# Designing a minibinder for archaeal Rpo5

The target is the archaeal DNA-directed RNA polymerase subunit Rpo5.

Target sequence: MKIDILKHTLVPHHEIHEILSAEEVEKLLKTYKIKKEDLPQILVTDPVVKAIGAKEGDVIKIIRRSPTAGESVAYRLVVRKEII

Starting binder sequence: SSERIREAIALLEAVERNAGSLPPSELTRKMDLMMDAADIVALEEPDPAIREKALQVAYGQNPNASFRSSENRREFVANVRVMIGLLKARLARQ

Structure prediction before any mutation:
């Protein structure tokens, strides 16, 4: 499921958020040769996480549609508590 | 436009001051602020070299860099400083 969110920040923009399937996560980790724990984190309390229904342990794909730079893609691991 | 630039500067200066103490997830959120700042410069700046510099500084970063790494934090702070400079220079030319 893909969820489009309009962010009202310094420059309003649309972001598409998608919760990856287990198969998609496996491919992502193999591609980058990393562990799930190596991904940057987003808290379960984050308003975006709540809005898209993501749970602890999910990996979210974030597509920012930039008015100037085109699309940028980021991945985040949903966590309950900060891992320092 | 001057208001938005001043706000971006203030927010990025706060990031620079606090980067050593911010939790990794909060610092990752500040990558969004960097991209917003780059968009401001790129939309308003007539010089294409300055536009390209702003875009590279923000969108050229690894969006999946973990800020559990001190090296990634240092690189991010260096990029924040560059962006502050670009914003201040733009403000001065208005």
């Amino acid at each position: 499921m893909k969820i489009d969110i309009l962010k009202h920040t310094l420059v309003p923009h649309h972001e598409i958020h998608e919760i990856l399937s287990a198969e998609e996560v496996e491919k992502l980790l193999k591609t980058y040769k990393i562990k799930k724990e190596d991904l940057p984190q987003i808290l379960v309390t984050d308003p975006v996480v709540k809005a898209i229904g993501a749970k602890e342990g999910d990996v979210i794909k974030i597509i920012r549609r930039s008015p100037t730079a085109g699309e940028s893609v980021a991945y985040r691991l949903v966590v309950r508590k900060e891992i320092i | 436009s001057s208001e938005r630039i001043r706000e971006a500067i203030a927010l990025l200066e706060a990031v620079e001051r606090n980067a050593g103490s911010l939790p990794p997830s909060e610092l990752t959120r500040k990558m969004d602020l960097m991209m917003d700042a780059a968009d401001i410069v790129a939309l308003e700046e007539p010089d294409p070299a300055i536009r390209e510099k702003a875009l590279q500084v923000a969108y050229g970063q690894n969006p999946n860099a973990s800020f559990r790494s001190s090296e990634n934090r240092r690189e991010f702070v260096a990029n924040v400083r560059v962006m502050i400079g670009l914003l201040k220079a733009r403000l001065a030319r208005q």

Every structure and binding outcome here comes from computation rather than experiment.

## 1. A8G + T28I

Binder Ala8 grazes target Leu10, and binder Thr28 rests on target Arg76. What do glycine and isoleucine do in their places?

Prediction: The variant ranks lower and is dropped, although Ile28 adds contact with target Pro40. Glycine may destabilize the first helix, but neither change is tested alone.

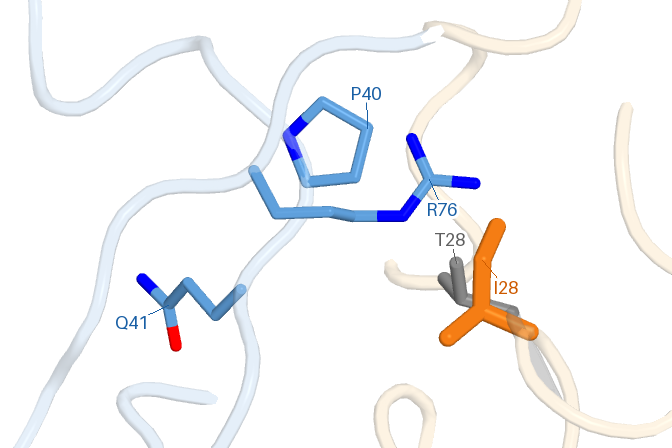
T28I near target Pro40 and Arg76, with the old side chain gray, the new one orange and target residues blue. In every panel, a dashed line is a polar contact in that particular model; the text counts only contacts that most of the models share.

## 2. D36P

In the binder's second helix, Asp36 hydrogen-bonds to target Thr9, touches Leu10 and forms a salt bridge with Arg64. How does proline compare?

Prediction: A large predicted loss. Pro36 touches target Leu10 and His13 but forms neither polar link, and binder Asp39 also loses its bridge to Arg64. Proline probably strains the helix besides removing a useful charge.

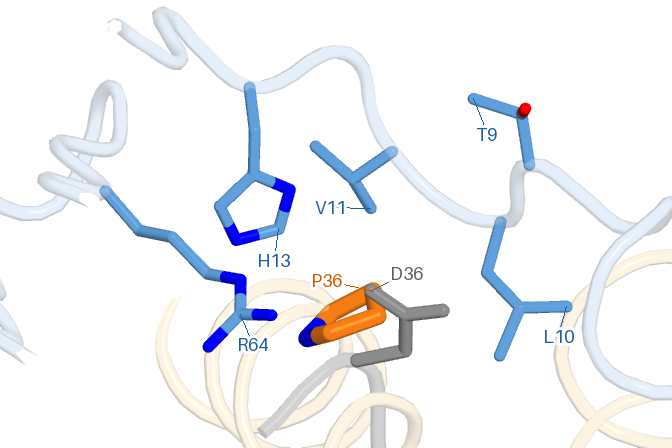
D36P with target Thr9, Leu10, His13 and Arg64.

## 3. P23S

Pro23, in a binder loop, lies against target Glu82. Does serine make a difference?

Prediction: The ranking is essentially unchanged, so the parent sequence stays. Ser23 hydrogen-bonds to Glu82, perhaps only replacing bonds to water.

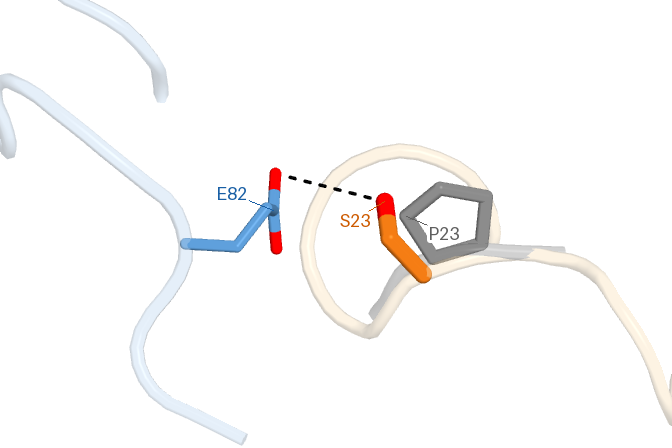
P23S beside target Glu82.

## 4. E7Y + D36K

Binder Glu7 touches target Leu10, while binder Asp36 pairs with target Arg64. What follows from tyrosine at 7 and a reversed charge at 36?

Prediction: This pair ranks far lower. Tyr7 meets target Ile5, Lys36 keeps only Leu10, and both salt bridges to Arg64 vanish. As with proline, losing Asp36 is the likely cause.

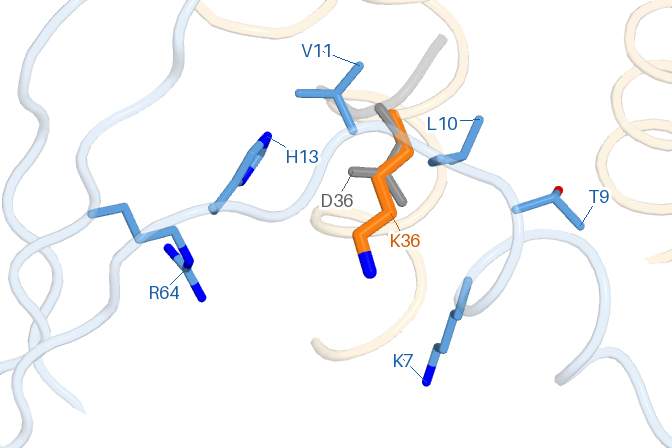
D36K with target Thr9, Leu10 and Arg64.

## 5. R68E

From a binder loop, Arg68 hydrogen-bonds to the backbone of target Glu37 and leans on Ile83 and Ile84. How does glutamate fare?

Prediction: The predicted loss is large. Glu68 trades all these contacts for a hydrogen bond to target Gln41. It is shorter and cannot donate to a backbone carbonyl, which may explain the result.

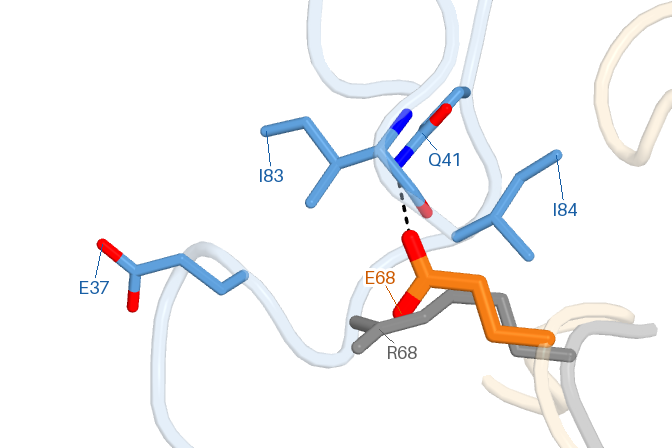
R68E with target Glu37, Gln41, Ile83 and Ile84.

## 6. M35R + Y59S

Binder Met35 rests on target Arg64. Tyr59, in the binder's third helix, hydrogen-bonds to target Arg64 and Ser66 and touches Ala69 and Ser72. What if they become arginine and serine?

Prediction: The variant ranks lower. Ser59 only brushes Ala69, while Arg35 gains hydrogen bonds but puts positive charge beside Arg64. Either the missing ring or repulsion could be responsible.

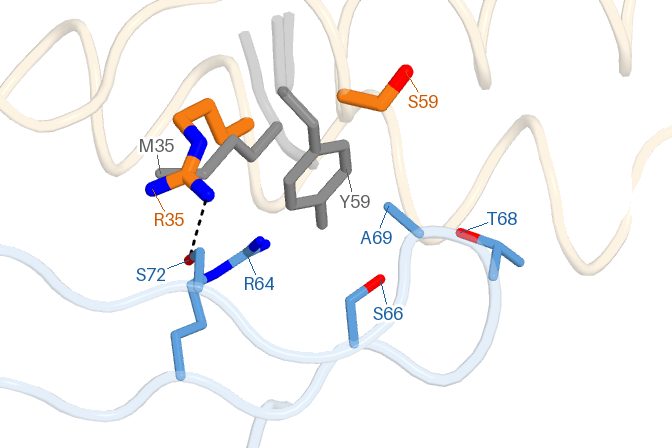
M35R + Y59S with target Arg64, Ser66, Ala69 and Ser72.

## 7. P24Y + S25D

At the start of the binder's second helix, Pro24 touches target Glu82 and Ile84, and binder Ser25 hydrogen-bonds to Glu82. How do tyrosine and aspartate compare?

Prediction: About level, and neither is kept. Tyr24 retains both contacts and adds a backbone hydrogen bond to Glu82. Asp25 reaches target Leu43 but sets like charge near Glu82, so the effects may cancel.

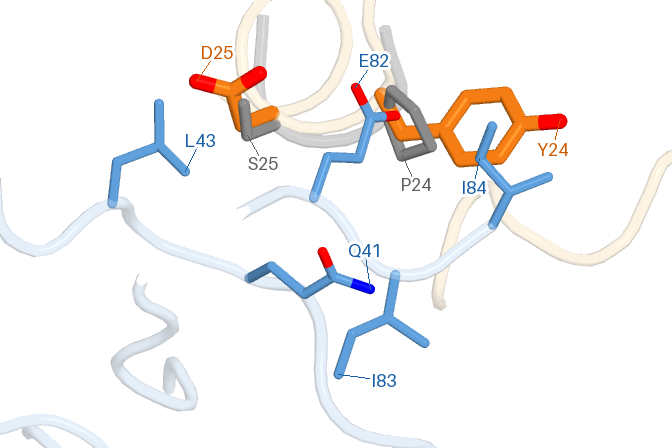
P24Y + S25D with target Leu43, Glu82 and Ile84.

## 8. L55F + Y59F

Binder Leu55 skims target Thr68 and Ala69, while binder Tyr59 hydrogen-bonds to target Arg64 and Ser66. What happens with phenylalanine at both positions?

Prediction: The ranking holds steady, as does the parent sequence. Phe55 grazes target Gly70, and Phe59 loses the hydrogen bonds but lies against target Glu71 and Ser72. The ring may matter more than the hydroxyl.

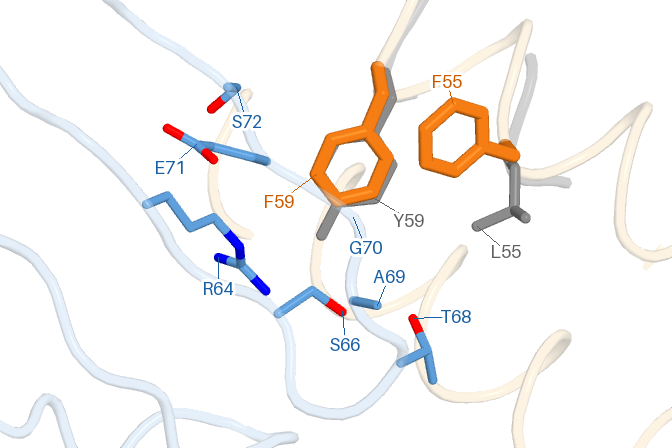
L55F + Y59F with target Arg64, Ser66, Gly70, Glu71 and Ser72.

## 9. S25N + A65V

Binder Ser25 hydrogen-bonds to target Glu82 through both backbone and side chain, and Ala65, in a binder loop, just reaches target Pro40. What do asparagine and valine do?

Prediction: A predicted gain makes this the parent sequence. Asn25 keeps the backbone bond and rests against Glu82, while Val65 still only grazes Pro40. The contacts do not explain the gain, and neither change can be credited alone.

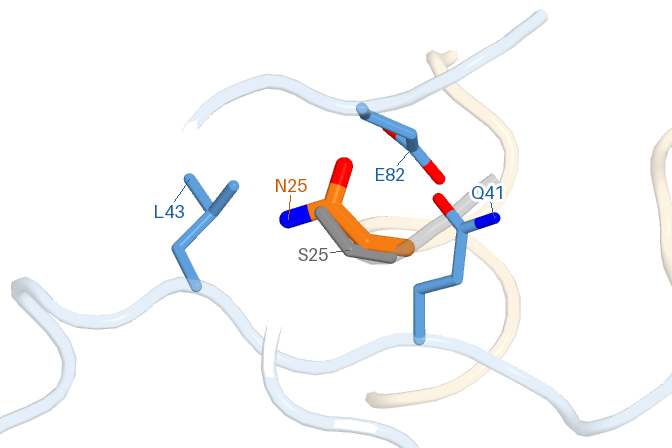
S25N with target Gln41, Leu43 and Glu82.

## 10. E7G + R29I

Binder Glu7 touches target Leu10, and binder Arg29 forms a salt bridge with target Asp46. What if both charges go?

Prediction: The variant ranks far lower. Gly7 hardly reaches Leu10, and Ile29 finds no lasting partner. The broken bridge and a more flexible first helix could both contribute.

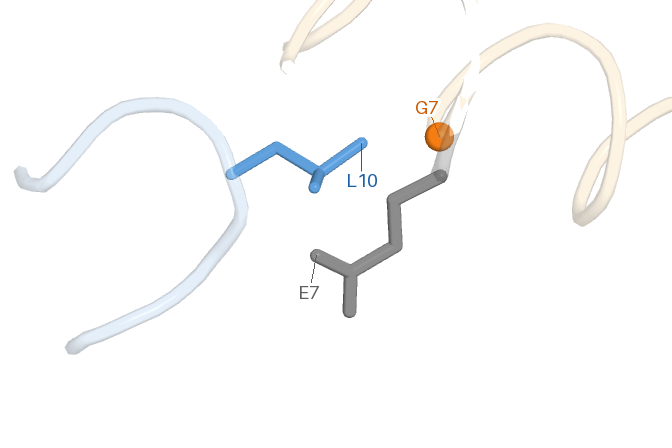
E7G beside target Leu10.

## 11. M35L

Met35, midway along the binder's second helix, lies against target Arg64. How does leucine fare there?

Prediction: It ranks higher and joins the parent sequence. Leu35 keeps the same partner, while binder Leu11 and Asp39 gain contact with target Leu10 and Thr68, respectively. Being less flexible, leucine may settle more readily against arginine's hydrocarbon stem.

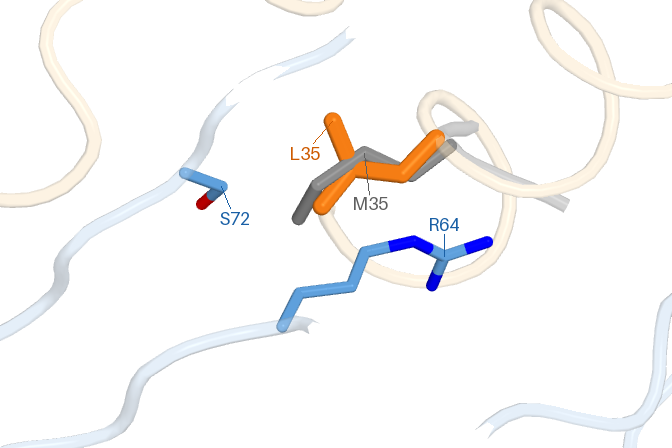
M35L with target Arg64 and Ser72.

## 12. L35Q + Y59N

Binder Leu35 and Tyr59 both meet target Arg64, and the tyrosine also covers target Ser66 and Gly70 through Ser72. Can two amides take their places?

Prediction: A large predicted loss follows. Gln35 still touches Arg64, but Asn59 makes no consistent contact. This again suggests a need for the ring, though polarity at 35 may also hurt.

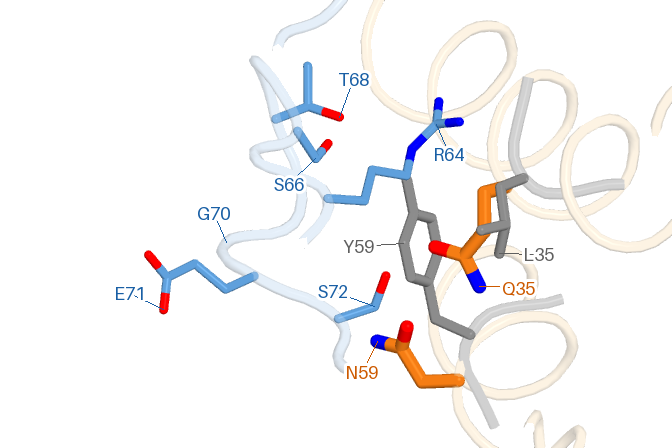
L35Q + Y59N with target Arg64, Ser66, Glu71 and Ser72.

## 13. P23S

In the current parent sequence, binder Pro23 only brushes target Glu82. What does serine do in this setting?

Prediction: No appreciable difference, so proline stays. Ser23 again hydrogen-bonds to Glu82, apparently to little effect.

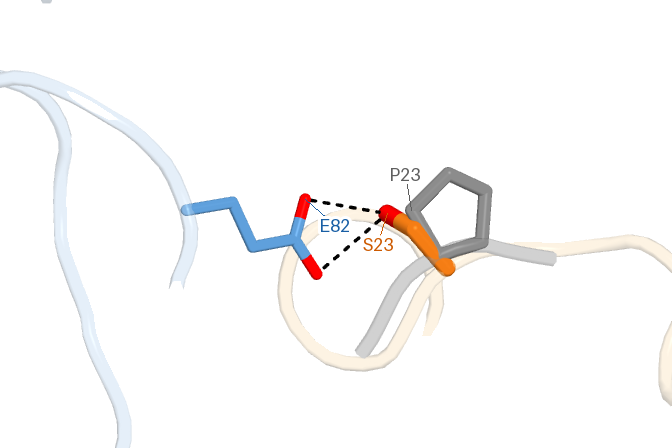
P23S next to target Glu82.

## 14. P24A + R68Y

Binder Pro24 touches target Glu82, while binder Arg68 holds the backbone of target Glu37 and meets Ile84. How do alanine and tyrosine compare?

Prediction: Together they rank lower. Ala24 makes a backbone hydrogen bond to Glu82, and Tyr68 bonds to target Gln41 and the Ile83 backbone. As with R68E, the Glu37 link is gone, a plausible shared cause.

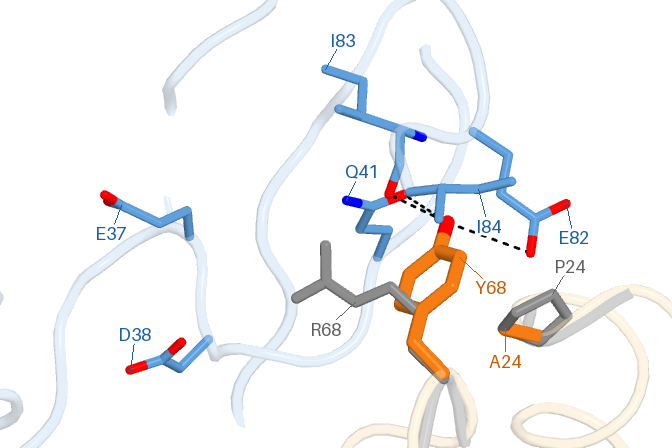
P24A + R68Y with target Glu37, Gln41, Glu82 and Ile83.

## 15. A42Y + L55E

Binder Ala42 sits against target Thr68, and binder Leu55 skims the same target loop. What do tyrosine and glutamate do here?

Prediction: The variant ranks higher and becomes the parent sequence. Tyr42 covers target Pro67 and Thr68, while Glu55 takes over hydrogen bonds to target Ser66 and Thr68 from binder Asp39. Binder Asn64 adds bonds to target Val73 and Arg76. The pair probably fits the loop more closely, though each change's share is unknown.

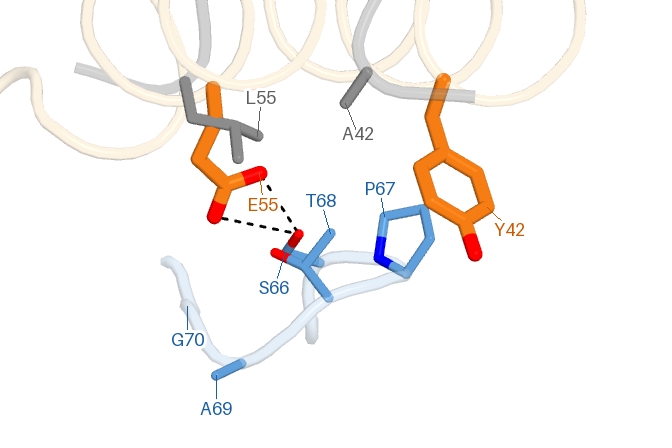
A42Y + L55E with target Ser66, Pro67 and Thr68.

## 16. D32E + P63Y

Binder Asp32 pairs with target Lys7 near Glu15. Pro63, in a binder loop, touches target Ala74 and makes a backbone hydrogen bond to Arg76. What if both side chains grow?

Prediction: The result is a predicted loss. Both keep their partners and Tyr63 adds target Ser72, but binder Asn64 loses its bond to Arg76. Proline may have been holding the loop in shape.

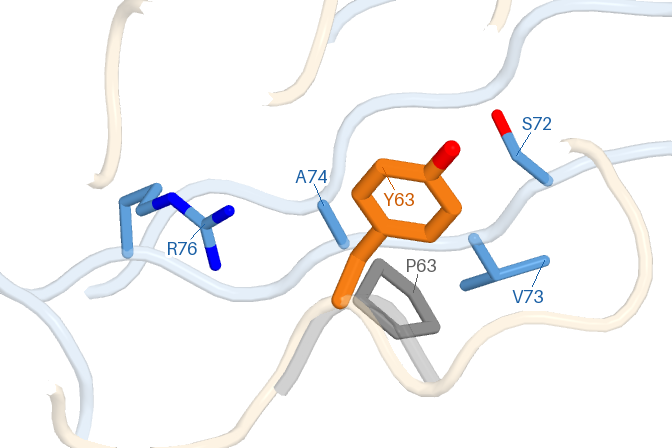
P63Y with target Ser72, Ala74 and Arg76.

## What the predictions favor

The best design carries S25N + M35L + A42Y + L55E + A65V. It ranks far higher than the start, and its interface is predicted with confidence.

Final binder sequence: SSERIREAIALLEAVERNAGSLPPNELTRKMDLMLDAADIVYLEEPDPAIREKAEQVAYGQNPNVSFRSSENRREFVANVRVMIGLLKARLARQ

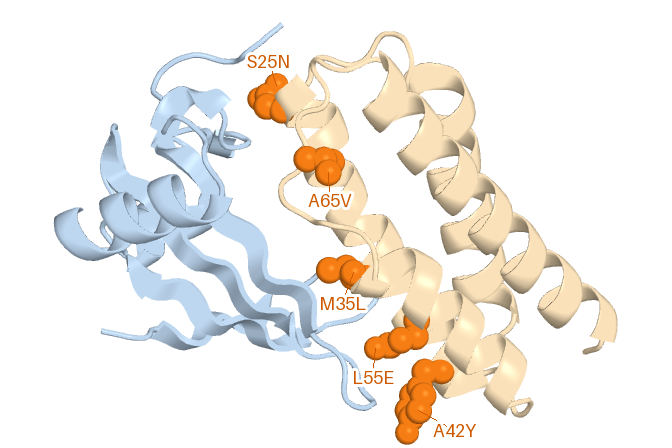
The final complex, with the target pale blue, the binder pale orange and side chains that differ from the start as orange spheres.

The predictions favor a binder built around target Arg64, with aspartates at binder positions 36 and 39, leucine at 35 and an aromatic ring at 59. Binder Tyr42 and Glu55 are favored as a pair, offering a broad face and hydrogen-bond acceptors to the target loop from Ser66 to Thr68. Binder Asn25 and Val65 are also favored together, for unclear reasons.

Around this center, binder Ile40 provides nonpolar contact with target Leu10 and Val11, binder Arg29 pairs with target Asp46, and binder Arg68 donates a hydrogen bond to the backbone of target Glu37. Binder Pro63 and Asn64 hold the target strand from Val73 to Arg76.

The clearest changes to avoid in the binder are replacing Asp36 with proline or lysine and reversing the charge at 68. Paired changes also caution against small polar residues at 59 and glycine in the first helix. An extra hydrogen bond from position 23 to target Glu82 brings no predicted gain.